Substitutions in a minibinder against a bacterial DinB-like protein

The starting design was a 70-residue helical minibinder, modelled with its third and fourth helices lying against a largely helical face of a bacterial DinB-like domain-containing protein.

Target sequence: MRARARKLERHLLVSGTVRRRLARTALSIDKVLALLAQTPPRLAALTAGLTTAQLHAAPQHSEWSANDVLAHLRACADVWGCCIARMIAENHPTLRAVNPRTWIRKTDYLELDFQSSLGSFAAQRADLMAVLKPLPQDGWSRSATVTGAGTVLERTVHSYAQWLALHERPHVKQVGRIVSRAHA

Starting design: MITEELRRELRAVGRETGVDPEEVVRFFERWAERNGADLSNPALQFSLAALHFLEVSARQYQAFRRLRRQ

Predicted complex (target, then binder):
Amino acid sequence: MRARARKLERHLLVSGTVRRRLARTALSIDKVLALLAQTPPRLAALTAGLTTAQLHAAPQHSEWSANDVLAHLRACADVWGCCIARMIAENHPTLRAVNPRTWIRKTDYLELDFQSSLGSFAAQRADLMAVLKPLPQDGWSRSATVTGAGTVLERTVHSYAQWLALHERPHVKQVGRIVSRAHA
Amino acid sequence: MITEELRRELRAVGRETGVDPEEVVRFFERWAERNGADLSNPALQFSLAALHFLEVSARQYQAFRRLRRQ
Repeated sequence: MRARARKLERHLLVSGTVRRRLARTALSIDKVLALLAQTPPRLAALTAGLTTAQLHAAPQHSEWSANDVLAHLRACADVWGCCIARMIAENHPTLRAVNPRTWIRKTDYLELDFQSSLGSFAAQRADLMAVLKPLPQDGWSRSATVTGAGTVLERTVHSYAQWLALHERPHVKQVGRIVSRAHA
Repeated sequence: MITEELRRELRAVGRETGVDPEEVVRFFERWAERNGADLSNPALQFSLAALHFLEVSARQYQAFRRLRRQ
């Protein structure tokens, strides 16, 4: 467990570098919602018919299993989804950045059965969608001050939801590659 | 005011984690009051409960997320 968590910790640090693209071109609210809704069914489709052993096997020592990728996605959704909820519920909060690497070590996600874990991820996403879909446009503009990420940042519901949605896309592709190798 | 559905799930978290079910409900309600959280949207209530548990107990958070699979 500890060695596996340390391996994922290194991968999370590399993945974190991608986040600096957050402020590029804003996607429409509808596009963000569509991307967020797509991740659970895309993962389900890619992993349909695979055994627990296949889903939990890393293709190589330095690579993630499909279950490791899911564990990472869940940790990010926990941390960043909660940031979104705070920005909706509180007036201009100060958020302390929580590293998904630190959070995942407090969870059992790496050890959970993939299908059970995917079910929890899908339910979590449905809860987020139920909050975001009826949210009026000014709700998407609600903002927070974010500390603990090197510099003090200003972020919005829109920017966090977009980041979460975009962050998941390469991981869905990663699962696809892992699954393709399992079939070979 | 929290929905009956959320109240049932908060109690279940208490039972699964060995905490008085009514104390779990009361702690969430007090937490929401202290934070000025808007409970008028029932869907947001579940997200706020998740946030509360993430702040106070990883074990309760994970129990809550599991129960949400209903």

In binder helix 3, Ala43, Leu44 and Leu48 covered a nonpolar patch formed by target Ile88, Ala89, Ala130 and Val131, while Leu51 and Leu54 met target Cys82. In helix 4, Ala58 and Tyr61 lay against target Trp103, Gln62 reached the target loop at Thr107 and Asp108, and Arg65 and Arg68 formed salt bridges with target Asp127. Throughout, residues cited with numbers up to 70 belong to the binder, and those with higher numbers to the target.

All structures and binding effects described here were computed, and would need experiments to confirm them. Each step was compared with the parent sequence, meaning the best design up to that point.

1. The substitution p.Arg68Val was expected to give a weaker binder and was not kept. Arg68 had formed a salt bridge with target Asp127, which a short, uncharged valine cannot do. Losing that pairing was a likely cause, although the variant could not be placed reliably on the target.

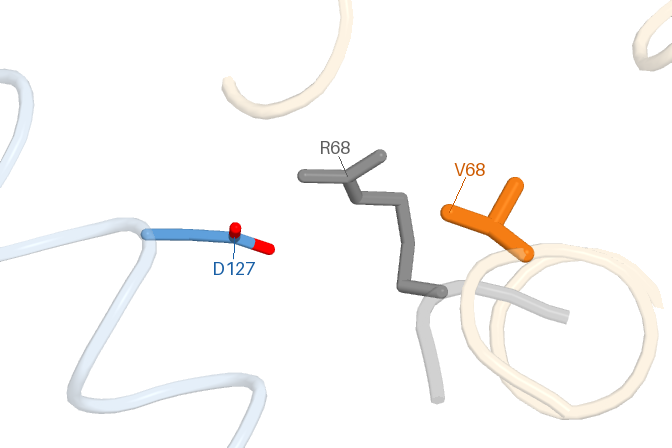
The site of p.Arg68Val beside target Asp127, with the old side chain in gray, the new one in orange and the target in blue. Throughout, dashed lines are the polar contacts of just the one model drawn; some don't hold up in repeat predictions, and the text doesn't count them.

2. For p.Ala37Val/p.Leu44Ala/p.Gln62Ala, the predicted effect was strongly negative, and the parent sequence stood. Ala37, in a loop, had only grazed target Ala89, but Leu44 had rested on Ile88, Ala89 and Val131, and Gln62 had touched Thr107 and hydrogen-bonded to Asp108. The two alanines probably removed both nonpolar and polar contacts, but the binding mode was uncertain and no single substitution could be blamed.

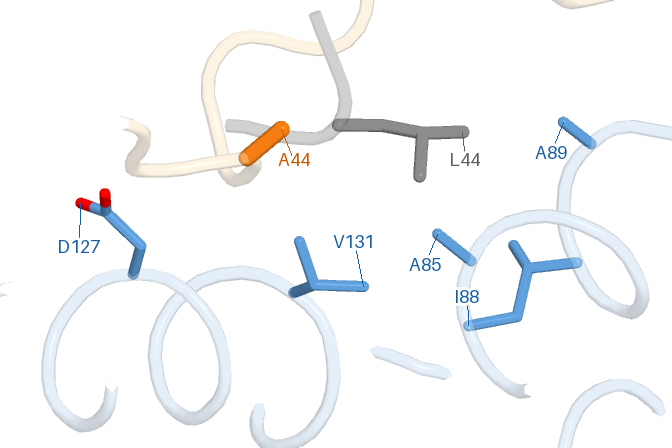
The p.Leu44Ala substitution, overlaid on the parent's pose, among target Ala85, Ile88, Ala89, Asp127 and Val131.

3. The p.Glu55Gln variant was expected to be a much weaker binder and was set aside. Glu55, in helix 3, had made only marginal contact with target Arg86, and the variant gave no dependable model of the complex. Removing a negative charge near that arginine may have cost electrostatic attraction, but the contacts alone did not explain so large an effect.

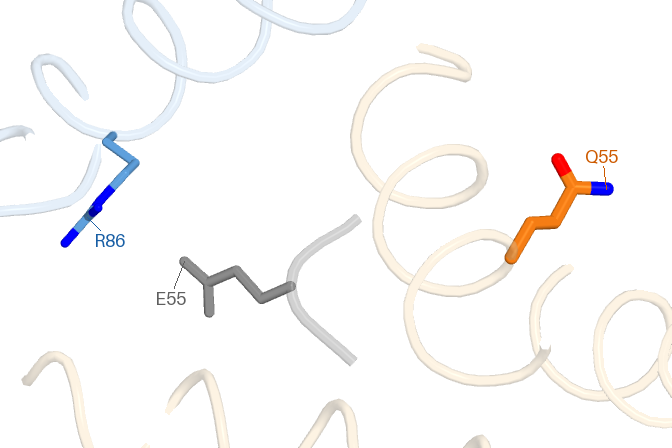
The p.Glu55Gln substitution near target Arg86, superimposed on the parent's pose.

4. With p.Arg69Ala, the predicted effect was strongly positive, and the variant became the parent sequence. Arg69, near the end of helix 4, had lain against target Gly119 and Ser120. Alanine kept only the Ser120 contact, and binder Gln62 lost a hydrogen bond to Asp108, so the contacts did not account for the gain. Possibly a long, charged side chain with no acidic partner suited this spot poorly.

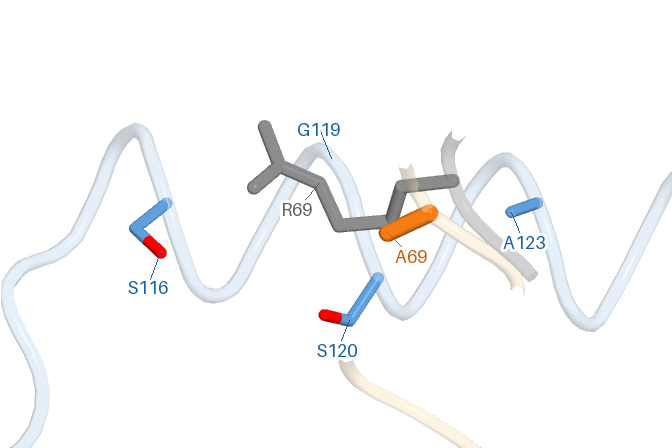
The site of p.Arg69Ala, with target Ser116, Gly119, Ser120 and Ala123.

5. The substitution p.Arg65Tyr was expected to make a much weaker binder and was rejected. Arg65, in helix 4, had packed against target Gln124 and paired with Asp127. The salt bridge may have mattered in this particular parent, but the variant's position on the target was too uncertain to show what the tyrosine did.

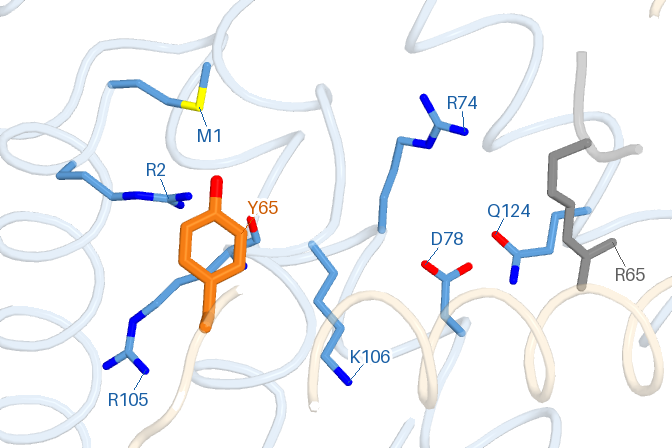
The p.Arg65Tyr substitution, overlaid on the parent's pose, with target residues including Arg74, Asp78, Lys106 and Gln124.

6. The p.Leu51Ala variant was expected to be a much stronger binder and was carried forward. Like the leucine, alanine in this helix 3 position touched target Cys82 and Arg86. Binder helix 2 now joined the interface: Trp31 packed against Arg86, and Asn35 hydrogen-bonded to Arg86 and touched Glu90. Gln62 lost a hydrogen bond to the Asp108 backbone. The smaller side chain plausibly made room for helix 2 to engage the target's arginine.

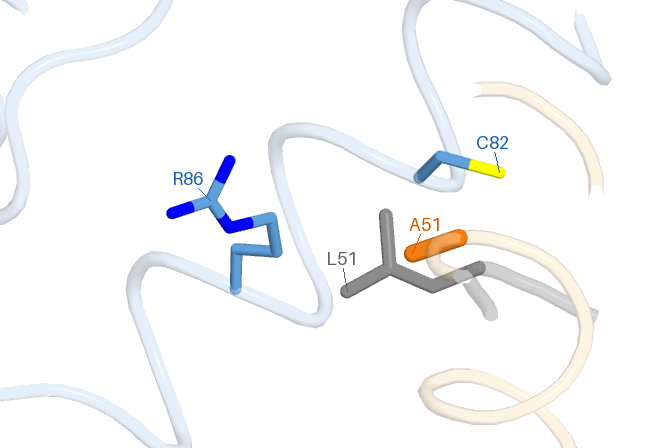
The site of p.Leu51Ala, facing target Cys82 and Arg86.

7. The combination p.Leu48Val/p.Ala51Lys/p.Gln62Met had a strongly negative predicted effect and was dropped. In the parent, Leu48 covered target Ala85, Arg86 and Ala89, Ala51 met Cys82 and Arg86, and Gln62 hydrogen-bonded to Asp108. Valine has less reach, lysine would bring bulk and positive charge beside Arg86, and methionine lacks glutamine's amide. Any of these could have contributed, and no trustworthy bound structure emerged.

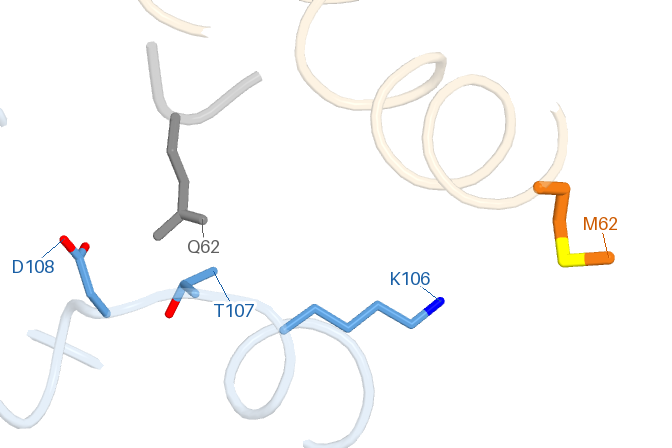
The p.Gln62Met substitution, superimposed on the parent's pose, beside target Lys106, Thr107 and Asp108.

8. For p.Arg65Ala, the predicted effect was neutral, so the parent sequence was retained. In this parent, Arg65 packed against target Gln124 but no longer bridged to Asp127. Alanine only brushed Arg74 and Ser120, while binder Ala58 gained contact with Lys106 and Tyr61 a hydrogen bond to Gln124. Either the arginine now contributed little, or these contacts offset its loss.

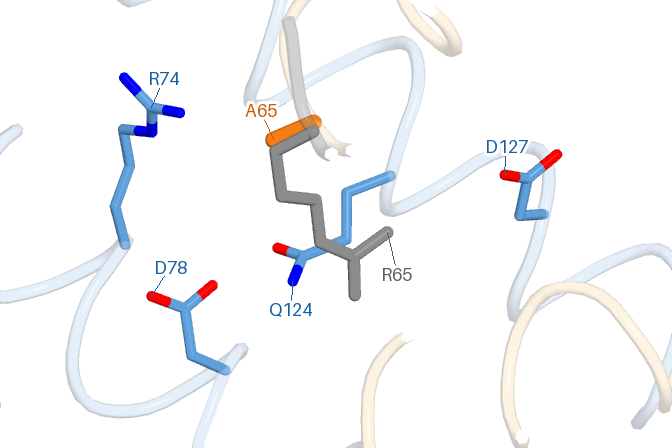
The site of p.Arg65Ala, with target Arg74, Asp78, Gln124 and Asp127.

9. The p.Ala69Gly variant was expected to bind about as well as the parent and was not adopted. Alanine's packing against target Ser120 gave way to glancing contacts with Ser120 and Ala123. Binder Gln70 gained contacts with Ala123 and Gln124, and Ala58 with Lys106, whereas Ala43 left Ala130 and Leu48 left Ala85. The methyl group at position 69 appeared dispensable.

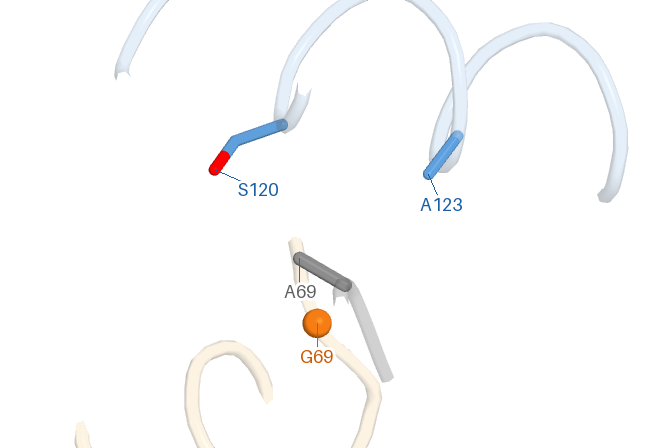
The site of p.Ala69Gly, near target Ser120 and Ala123.

10. With p.Phe27Glu/p.Ser47Leu/p.Arg65Tyr, the predicted effect was positive, and all three substitutions entered the parent sequence. Position 27 had no persistent target contact before or after. Ser47 had scarcely reached target Ala85 and Val131, whereas leucine packed against both, as well as Asp127 and Leu128. Tyr65 kept the Gln124 contact, added Ala123 and Asp127, and hydrogen-bonded to Asp127. Elsewhere, binder Asp38 and Ala58 gained packing, Ala51 lost Arg86, and Ala69 shifted from Ser120 to Gly119. Better filling of the nonpolar patch was a plausible contribution, but the credit could not be divided. Since p.Arg65Tyr alone had been strongly unfavorable in step 5, its effect probably depended on the surrounding sequence.

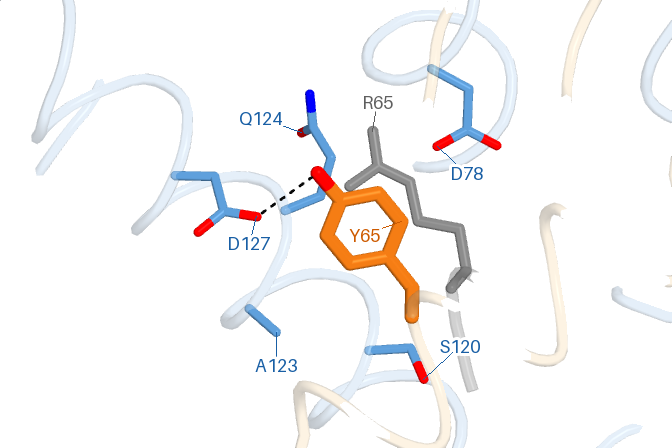
The site of p.Arg65Tyr, with target Asp78, Ser120, Ala123, Gln124 and Asp127.

11. The p.Ala43Met/p.Phe46Arg/p.Leu47Tyr variant was expected to be a weaker binder and was discarded. Met43 retained the contact with target Ala130, and Arg46 packed against Asp127, which phenylalanine had only skimmed. Tyr47 gave up Val131 and extended to Gly81, Cys82 and Gln124. Although binder Ala51 and Tyr61 gained contacts, Tyr65 lost both its packing and its hydrogen bond with Asp127. The new side chains at 46 and 47 may have displaced it.

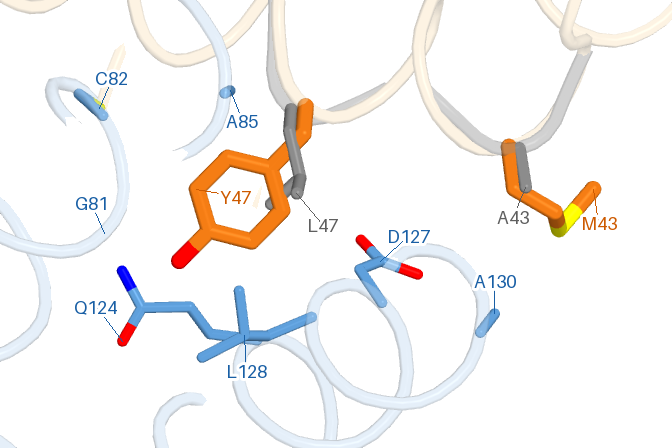
The sites of p.Leu47Tyr and p.Ala43Met, with target Gly81, Cys82, Ala85, Gln124, Asp127, Leu128 and Ala130.

12. The substitution p.Asp38Asn left predicted binding essentially unchanged and was not kept. This loop residue lost its packing against target Ala89 but preserved the hydrogen bond between their backbones. Such a bond needs no particular side chain, which probably explained the tolerance.

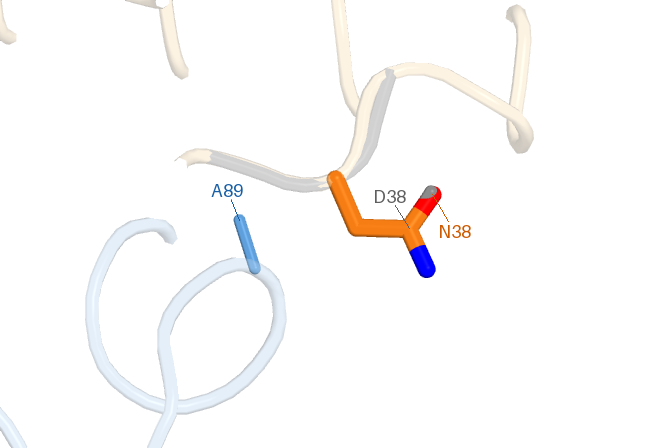
The site of p.Asp38Asn, next to target Ala89.

13. For p.Asn35Asp/p.Ala50Leu/p.Glu55Arg, the predicted effect was strongly negative, and the parent sequence stayed in place. Asp35 replaced a hydrogen bond to target Arg86 with a salt bridge, but sat close to the similarly charged Glu90. Position 50 remained only loosely in touch with the target. Glu55 had formed a salt bridge with Arg86 in this parent, whereas Arg55 found no stable partner. Harm from that charge reversal would agree with step 3, although the other substitutions and several shifted contacts may also have contributed.

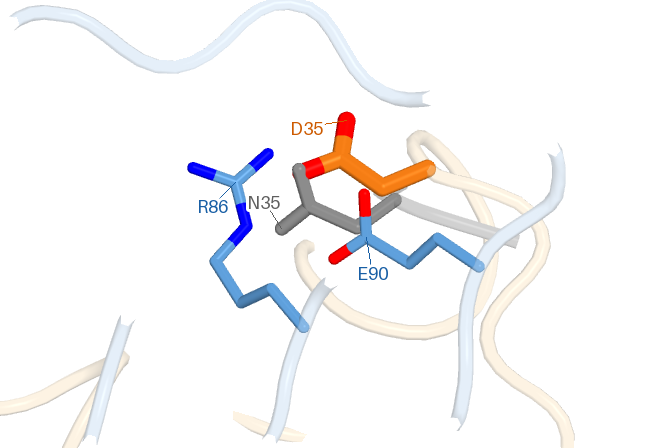
The site of p.Asn35Asp, with target Arg86 and Glu90.

14. The p.Ala51Thr variant was expected to be a comparable binder, and alanine was retained. Threonine kept the contact with target Cys82 and added Arg86, while binder Trp31 lost its packing against that arginine. Together with step 6, this suggested that position 51 had room for a small side chain but accommodated leucine poorly.

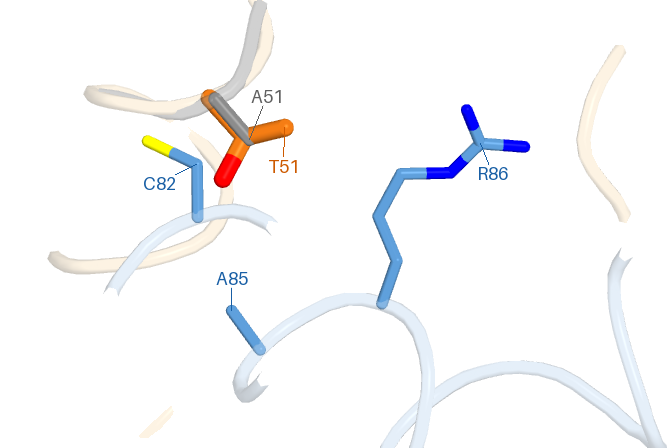
The site of p.Ala51Thr, facing target Cys82, Ala85 and Arg86.

15. The combination p.Asn35His/p.Gln62Glu/p.Ala69Ser had a neutral predicted effect and was not carried forward. His35 maintained the hydrogen bond to target Arg86 and added one to Glu90. Glu62 still touched Thr107 and Tyr109 and bonded to the Asp108 backbone, but a like-charge approach replaced the bond to that aspartate's side chain. Ser69 met Gly119 as alanine had. A gain at 35 may have balanced a loss at 62.

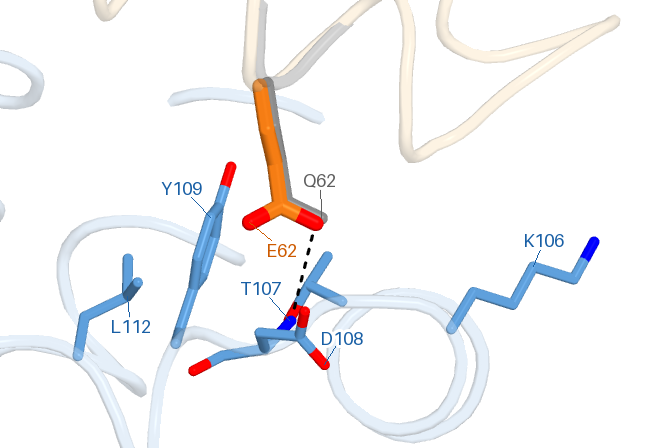
The site of p.Gln62Glu, with target Lys106, Thr107, Asp108, Tyr109 and Leu112.

16. With p.Leu54Arg, binding was expected to stay about the same, and the parent was unchanged. Leu54, in helix 3, had touched target Asp78, Val79, Cys82 and Trp103. Arginine exchanged Asp78 for Val98 and kept the rest, its aliphatic stem perhaps standing in for leucine.

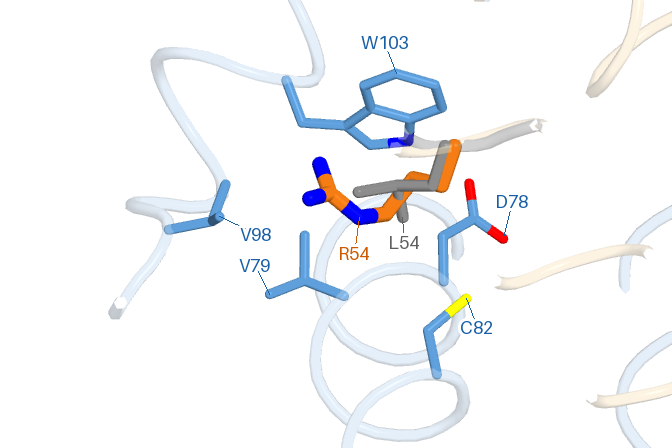
The site of p.Leu54Arg, among target Asp78, Val79, Cys82, Val98 and Trp103.

17. The predicted effect of p.Leu54Tyr was neutral, so leucine remained. Tyrosine lost the contact with target Asp78 and lay against Val79, Cys82, Val98 and Trp103. This largely nonpolar surface appeared to accept an aromatic ring without rewarding it.

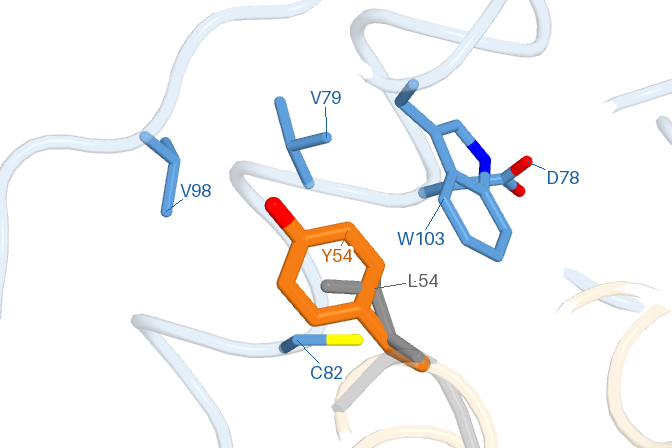
The site of p.Leu54Tyr, with target Asp78, Val79, Cys82, Val98 and Trp103.

18. The p.Leu54Glu variant was expected to bind much like the parent and was not adopted. Glutamate touched only target Cys82 and Trp103, losing Asp78 and Val79. Every residue tried at position 54 reached that cysteine and tryptophan, suggesting that this shared packing sufficed regardless of charge.

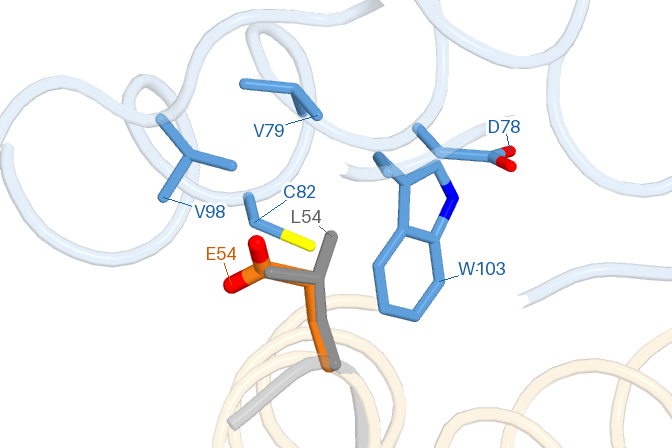
The site of p.Leu54Glu, beside target Asp78, Val79, Cys82, Val98 and Trp103.

The best design overall was that of step 10, which carried p.Phe27Glu/p.Ser47Leu/p.Leu51Ala/p.Arg65Tyr/p.Arg69Ala. It was expected to be a much stronger binder than the starting design, and its interface was modelled with confidence.

Final design: MITEELRRELRAVGRETGVDPEEVVREFERWAERNGADLSNPALQFLLAAAHFLEVSARQYQAFYRLRAQ

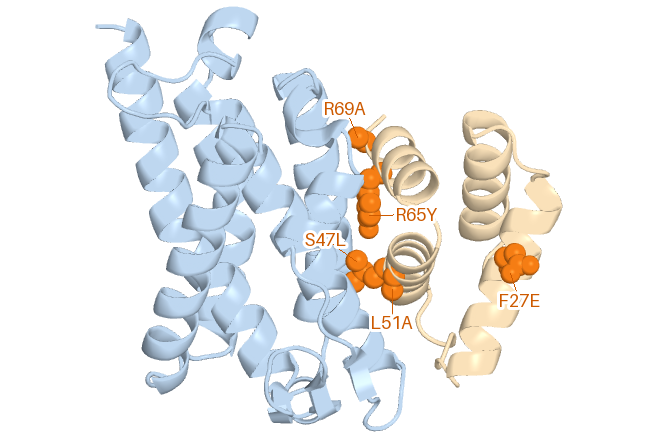
The whole final complex, with the target in pale blue, the binder in pale orange and the side chains that differ from the start as orange spheres.

Against this target, the predictions favor a nonpolar face on binder helix 3, with leucines at 44, 47 and 48 covering target Ala85, Ile88, Ala89, Leu128 and Val131. Around target Arg86, they favor a small residue at 51, glutamate at 55 and a hydrogen-bonding side chain at 35. Along helix 4, the preferred design pairs Tyr61 with target Asp78 and Trp103, Gln62 with the Asp108 loop, and Tyr65 and Arg68 with Asp127, although Tyr61 was never varied and tyrosine at 65 appeared to depend on context. Position 69 is best kept small, while 54 accepts varied side chains that reach target Cys82 and Trp103.

The predictions argue against leucine at 51, arginine at 69, and removing the negative charge at 55 or the arginine at 68. Less directly, because these changes were tried only in combinations, they discourage shortening Leu44 or Leu48, placing lysine at 51, removing the polar group at 62, and crowding target Asp127 from positions 46 and 47.